Designing a minibinder for an SH3 domain-binding glutamic acid-rich-like protein from Acariformes

Target sequence: MVVKIFVSGISASKEVKKHQQRAQFILDSFRIEYEKIDVTEPGFEAEKQLMKEVCKRRNDQTALPPQFFNDDEYCGDWIDFETASEEDILPEFLKLKESPSKPKESEEEHKEDDKVKDKEPDEESDPVNGDN

Starting binder sequence: FDSEGYLNHVLNKLNNPNLTKDKKMSYAEFFLEDFEAGIKELEEEGAPEEEIEEYRKLYERLKKIVKEKLN

Folding the sequences together gives this model.
Amino acid sequence: MVVKIFVSGISASKEVKKHQQRAQFILDSFRIEYEKIDVTEPGFEAEKQLMKEVCKRRNDQTALPPQFFNDDEYCGDWIDFETASEEDILPEFLKLKESPSKPKESEEEHKEDDKVKDKEPDEESDPVNGDN
Amino acid sequence: FDSEGYLNHVLNKLNNPNLTKDKKMSYAEFFLEDFEAGIKELEEEGAPEEEIEEYRKLYERLKKIVKEKLN
Repeated sequence: MVVKIFVSGISASKEVKKHQQRAQFILDSFRIEYEKIDVTEPGFEAEKQLMKEVCKRRNDQTALPPQFFNDDEYCGDWIDFETASEEDILPEFLKLKESPSKPKESEEEHKEDDKVKDKEPDEESDPVNGDN
Repeated sequence: FDSEGYLNHVLNKLNNPNLTKDKKMSYAEFFLEDFEAGIKELEEEGAPEEEIEEYRKLYERLKKIVKEKLN
């Protein structure tokens, strides 16, 4: 079982660059091992085609990085990954663990909405991003 | 945004004799869609029209390069 994140080493989209960097940071924080596949590099043409053929599309756009796989099995895109991270089911999303009926007993819902504040922006991990 | 680096990267793929035409078309399609997403992103966030127009001109250059190289 190998978790793979399909990324684009060069992109005209700020969101693609931001999301794939963020995803790698989150994976590292959870100590999840993964292989980074840069679909713009030589030798990954089959993976680029796989991404186009199996990844979901949104808003009339082709699938954009980051995209997540476990071996050859599609897990989802950035929106799915972010959701799984926020719901604390990242291993299940990445198919590293059976998907339970997720009772999570984690009634942390009282974090009341502003949970969307999302990330403590003052983390040293993203000083450059803050300057944009 | 390094537009010259981006276009050179695309040209390197399209000029690579070790890639089949099908693979070159796959790269071209990927980069065209990537650039289109970048433009949509700028439009949705309300970027200055001057910046958006600059991206549109670069997109037209990219489309011309793809057409010329994959005919």

Every structure and outcome here is a computed prediction, with no assay behind it.

Q: Design 1 adds E29N, D34A, E41D and Y55F to the template, the best binder so far (at first, the starting sequence). Which way does predicted affinity move?

A: Sharply downward, with no reliable pose. In the template, binder E29 forms a salt bridge with target K52, D34 hydrogen-bonds to target S11 and A12, and binder E41 to target S13, K14 and E15. Losing some of these bonds may be responsible, but no single substitution can be blamed.

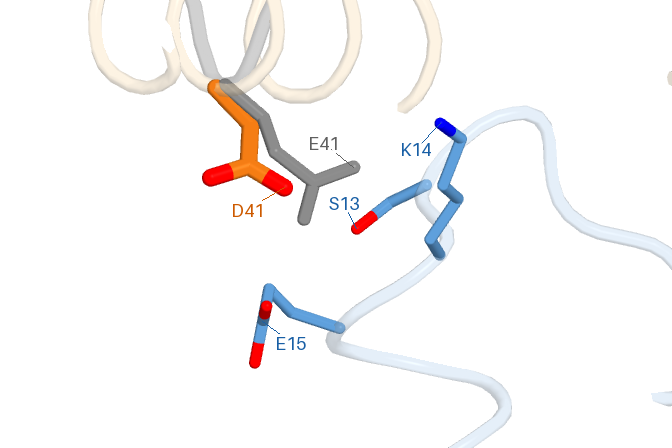
E41D overlaid on the template's pose near target S13, K14 and E15, with the old side chain gray, the new one orange and the target blue. Only one of the repeated predictions is pictured each time, with dashes for its possible hydrogen bonds; the text follows the consensus of the predictions, so the two can differ.

Q: Should we expect K23F, F30K, F31N and E41K to boost binding?

A: No, expect a steep decline, and again the model cannot place the binder confidently. Binder F30 had nestled among target S8, V39, T40, K48, M51 and P65, with F31 against T40. Making both rings polar while reversing the charge of binder E41 plausibly disrupts two contact areas at once.

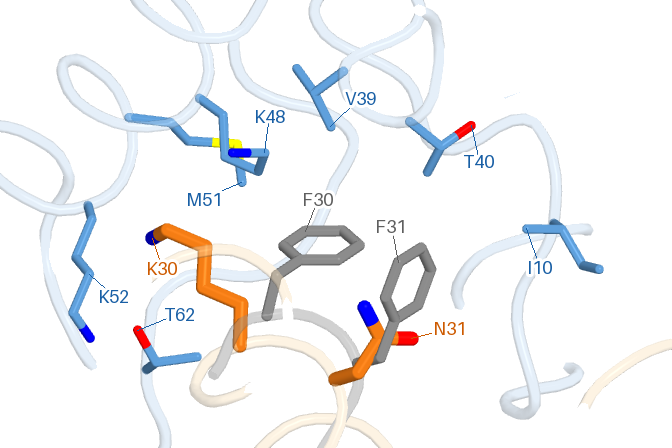
F30K and F31N overlaid on the template's pose near target V39, T40 and K48.

Q: With N16H and F31M, is the binder predicted to be stronger or weaker than the template?

A: Stronger, and both substitutions are carried forward. The contacts do not clearly explain why. Binder loop position 16 has no steady partner before or after, and M31 only grazes target I10 and T40, where F31 rested on T40. Elsewhere, binder L19 now meets target P42 and S26 hydrogen-bonds to target K52.

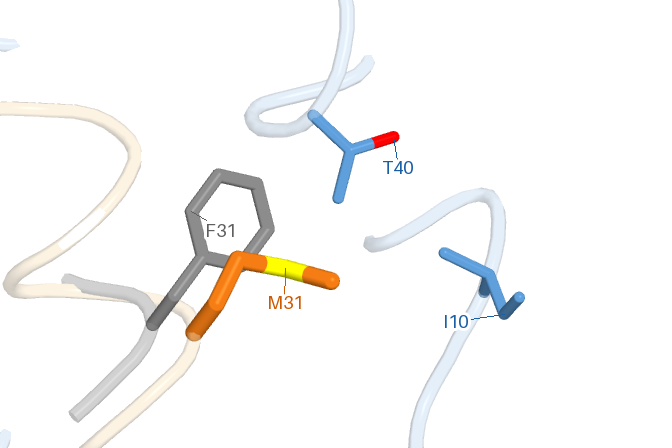
F31M beside target I10 and T40.

Q: Suppose S26Q, Y27K, E41Y and E45D are introduced. What happens to predicted binding?

A: It weakens greatly, leaving no trustworthy pose. All four lie in binder helix 2, where they had engaged target K52, T40, the S13 to E15 stretch and K14, respectively. Disturbing so much of that helix probably costs too many contacts together.

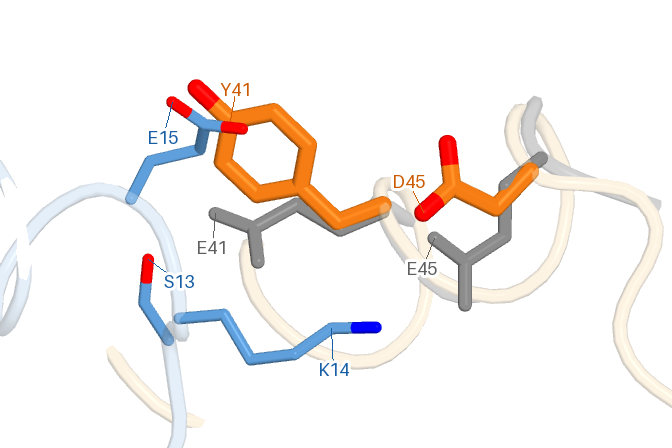
E41Y and E45D overlaid on the template's pose near target S13, K14 and E15.

Q: K13L would impair recognition of the target. True?

A: Not true; predicted recognition improves, and this becomes the template. In helix 1, binder K13 gives up a salt bridge with target E41, while leucine settles against target P42, as does binder H16. Covering the nonpolar proline ring seems worth more here than the charge pair.

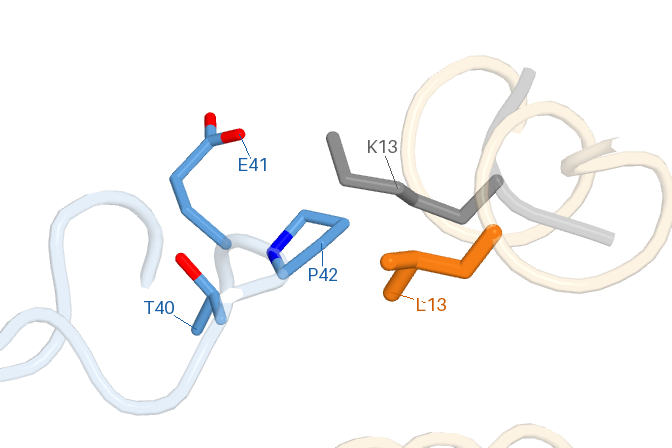
K13L beside target T40, E41 and P42.

Q: Which direction does predicted affinity move with H16N and K23E?

A: It stays about level, so the template stands. Binder N16 makes only faint contact with target P42, and E23 still lies against target E45 despite their like charges. Neither the histidine nor the lysine appears essential.

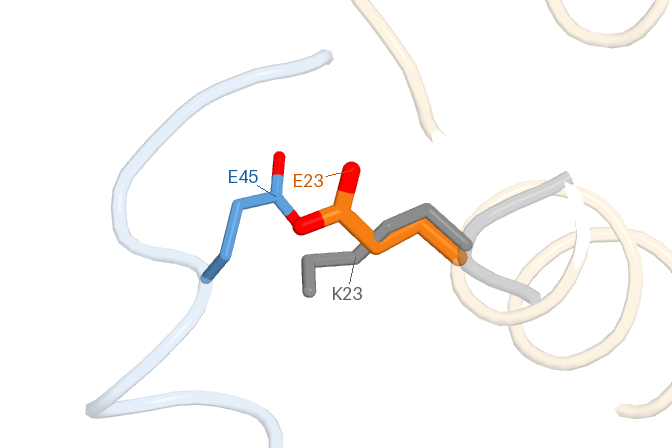
K23E beside target E45.

Q: Is F30D likely to boost binding?

A: No, a large decline is predicted. The binder's phenylalanine had covered target S8, V39, T40, L64 and P65. Aspartate instead forms salt bridges with target K48 and K52, which apparently cannot make up for leaving that largely nonpolar patch bare.

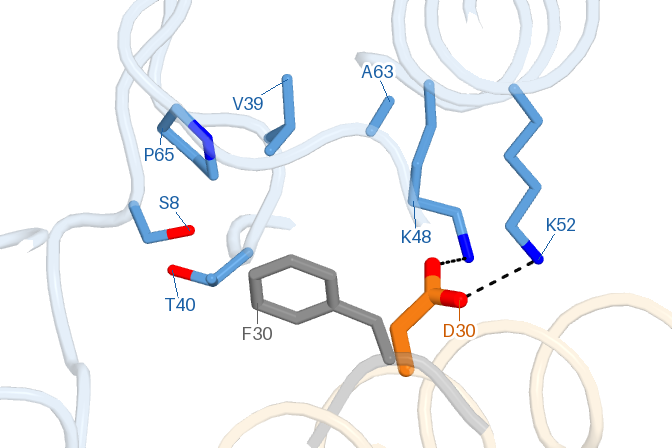
F30D among target V39, T40, K48, K52 and P65.

Q: Which better describes the F1W and E41D variant, a stronger binder or a weaker one?

A: Neither; it is predicted to bind much like the template, which stays. Binder W1 rests on target A12 as F1 did, and D41 keeps the hydrogen bonds to target S13 and the backbone of K14 and E15. Since the shorter acid works here, E41D alone probably does not explain design 1.

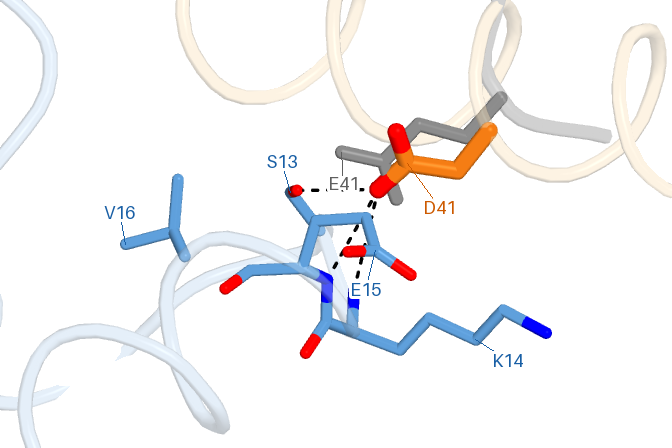
E41D beside target S13, K14 and E15.

Q: What happens if the binder receives S26D, E33Y, F35L and K57S?

A: Binding likely improves, and all four enter the template. Binder D26 turns a hydrogen bond with target K52 into a salt bridge, and Y33 reaches target L64 as well as T62. L35 loosens contact with target A12, while position 57 stays off the interface. The charge pair and the wider ring contact could each help, but this design cannot separate them.

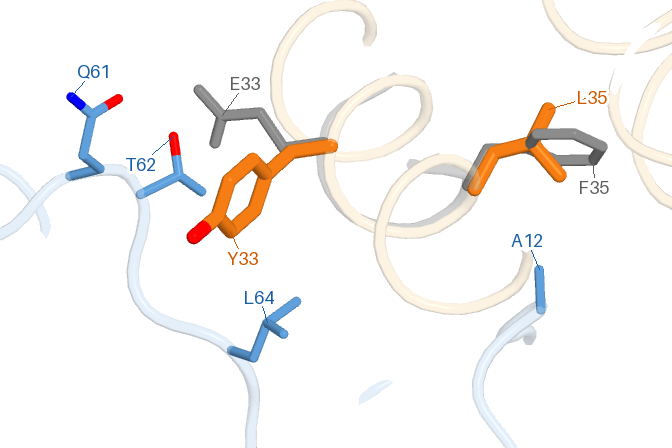
E33Y and F35L with target A12, T62 and L64.

Q: Reverting with D26S would impair recognition. True?

A: Not true; predicted recognition holds steady, and the template keeps D26. The binder's serine hydrogen-bonds to target K52, and Y33 gains a bond to the backbone of target T62. The salt bridge therefore seems dispensable.

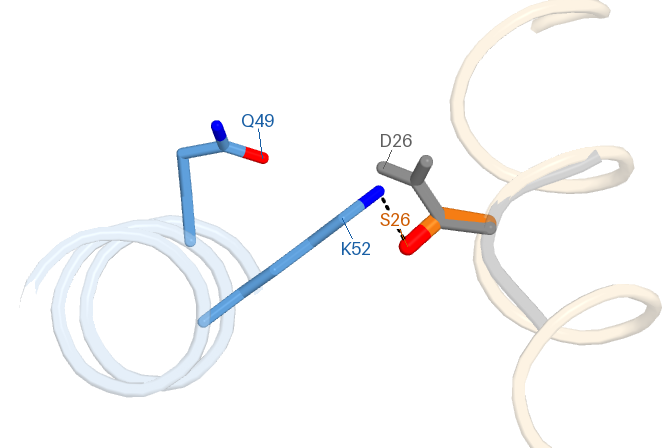
D26S beside target Q49 and K52.

Q: Where does predicted affinity go with Y6H, L13Y, E41G and E45N?

A: Far downward. Binder Y13 gains contacts, spanning target T40 to P42 and hydrogen-bonding to K48. However, H6 retains only target I10, losing S11 and A12; G41 has no side chain to bond with target S13 to E15; and N45 loses the salt bridge to target K14. These losses likely outweigh anything the tyrosine adds.

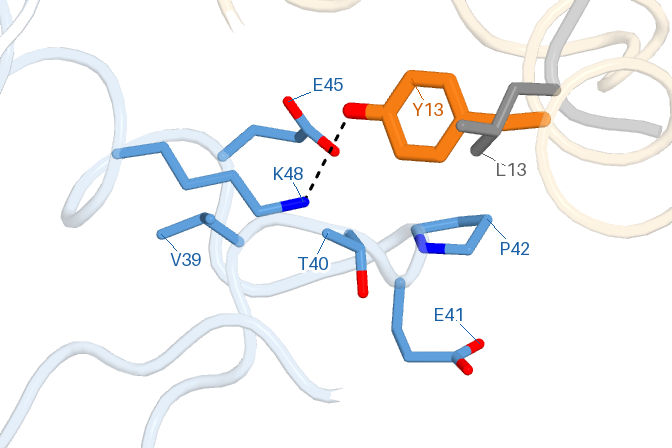
L13Y beside target T40, E41, P42 and K48.

Q: Should K23S, Y33T, G38Y and L42I be expected to strengthen binding?

A: No, expect a decline, though the contacts offer no clear cause. Binder S23 hydrogen-bonds to target E45 where K23 bonded to Q49, T33 still meets target T62 and L64, and I42 stays marginal. Binder Y38 lies against target A12, S13 and K14, which glycine scarcely reached, so added contact is no guarantee of a gain.

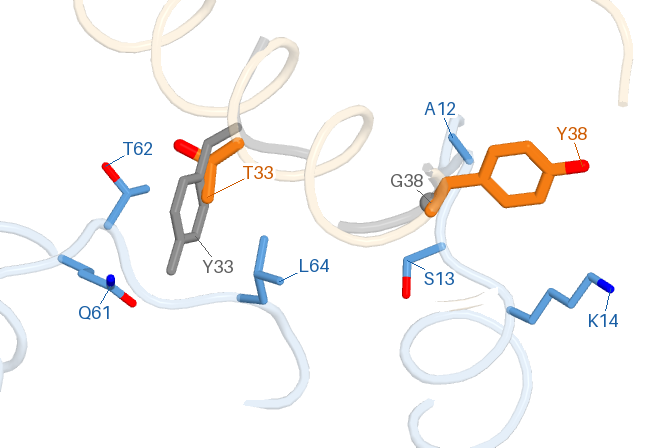
Y33T and G38Y with target A12, S13, K14, T62 and L64.

Q: Do F30D and Y55N together make a stronger binder or a weaker one?

A: A weaker one, by prediction. Binder D30 again abandons the patch around target V39, L64 and P65 to pair with K48 and K52, while N55 in helix 3 loses a faint touch on target A12. Given design 7, the missing ring is the likelier cause.

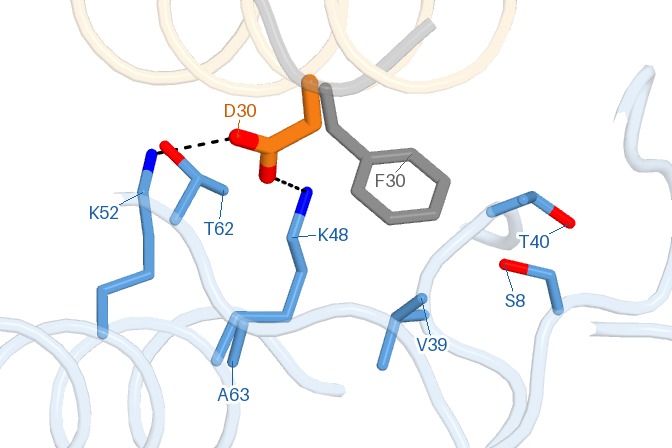
F30D near target V39, T40, K48 and K52.

Q: Suppose D22A and K23V are introduced. How does binding respond?

A: Probably with little change, so neither is kept. Binder position 22 has no steady partner either way. V23 gives up the hydrogen bond to target Q49 and just brushes target E45, again suggesting that position 23 contributes little.

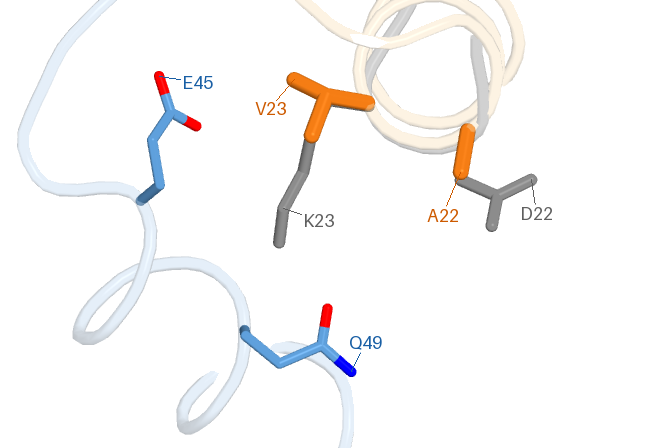
K23V and D22A near target E45 and Q49.

Q: F30Q, Y33S, D34E and E41H would impair recognition. True?

A: True, and the predicted loss is large. Binder Q30 holds only target V39 out of the whole patch, and S33 and H41 have no steady contacts. E34 still bonds to target S11 but loses the backbone of A12. Packing and hydrogen bonding erode together, so the blame cannot be divided.

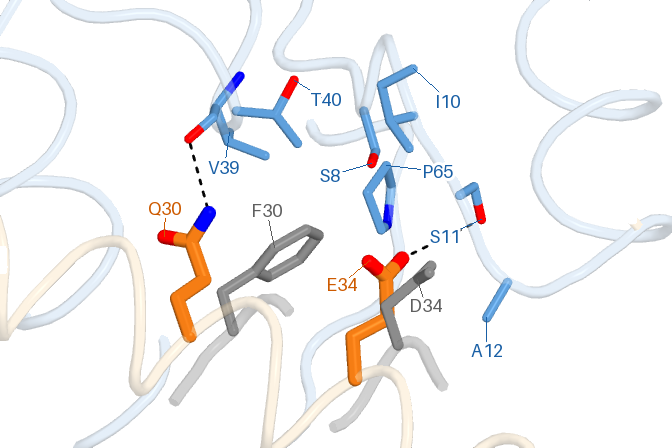
F30Q and D34E near target S11, A12 and V39.

Q: Which way do Y6F, F30T, D34Q and Y55R move predicted affinity?

A: Steeply downward. Binder F6 keeps only target I10, T30 only target V39, and Q34 only its hydrogen bond to target S11; R55 remains peripheral. Threonine is probably too small to replace the ring, and the longer side chain at 34 again misses the backbone of target A12.

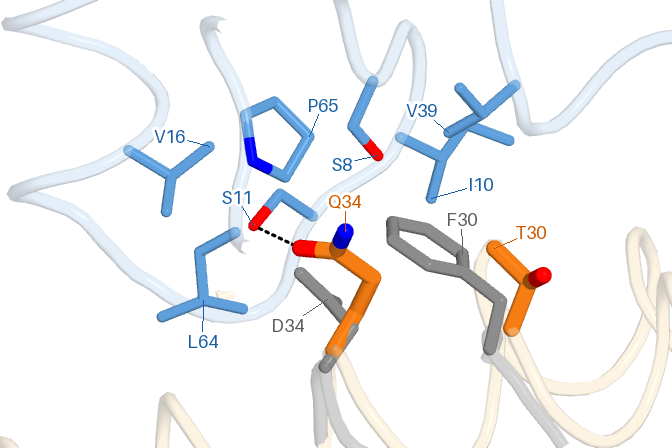
D34Q and F30T near target S11, V39, L64 and P65.

Q: Should we expect a boost from Y33H?

A: No, expect essentially unchanged binding, and Y33 stays. The binder's histidine only skims target Q61, T62 and L64, so tyrosine's closer packing seems optional. Neither this design nor design 10 identifies a single source for the gain in design 9.

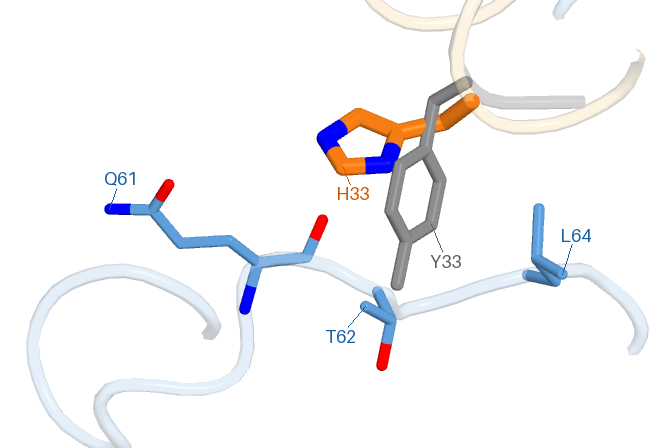
Y33H beside target Q61, T62 and L64.

Q: Is the Y55M variant a stronger binder than the template, or a weaker one?

A: Neither; predicted binding is equivalent, and Y55 stays. The binder's methionine sits more fully against target A12, but this small nonpolar contact apparently adds little.

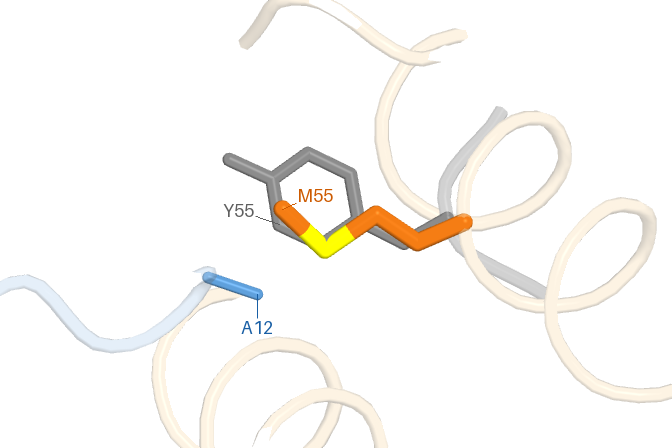
Y55M beside target A12.

Q: What would L13N do to binding?

A: It would probably weaken it. The binder's smaller, polar asparagine barely reaches target T40 and P42, and binder Y27 loses its contacts with target V39 and E41. Together with K13L, this suggests that leucine helps by covering the proline.

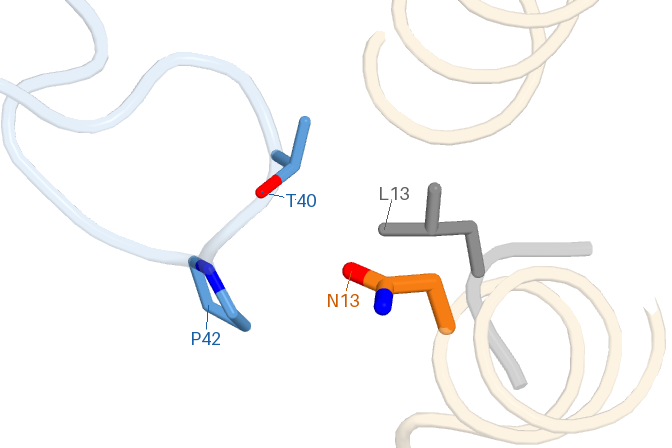
L13N beside target T40 and P42.

The best overall is design 9, which carries K13L, N16H, S26D, F31M, E33Y, F35L and K57S and is predicted to bind far better than the starting binder, with a confidently modelled interface.

Its sequence: FDSEGYLNHVLNLLNHPNLTKDKKMDYAEFMLYDLEAGIKELEEEGAPEEEIEEYRSLYERLKKIVKEKLN

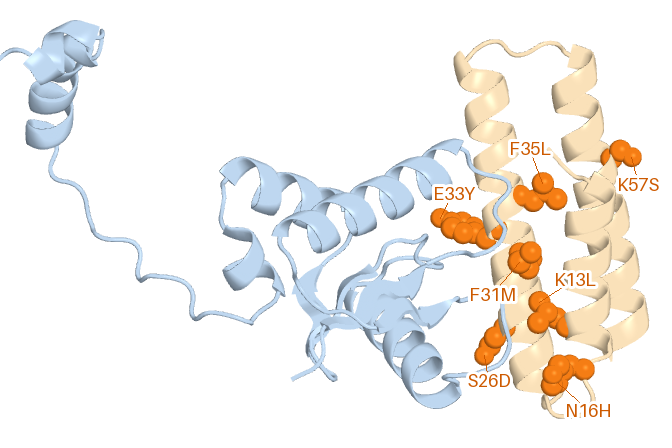
The final complex, with the target pale blue, the binder pale orange and the side chains that differ from the start as orange spheres.

The predictions favor two nonpolar contacts above all: binder F30 on the target patch around V39, T40, L64 and P65, and binder L13 on target P42. They also favor keeping binder Y6 on target I10 to A12, Y27 against target V39, E41, E45 and K48, D34 bonded to target S11 and A12, an acid at binder 41 for target S13 to E15, and binder E45 paired with target K14. Support for this second group is less direct, because these positions changed only alongside others.

Binder positions 1, 16, 22, 23, 26, 33 and 55 each tolerate at least one alternative. The predictions argue against small or polar replacements for F30, asparagine at 13, removing the acids at binder 41 and 45, and trading nonpolar packing for salt bridges.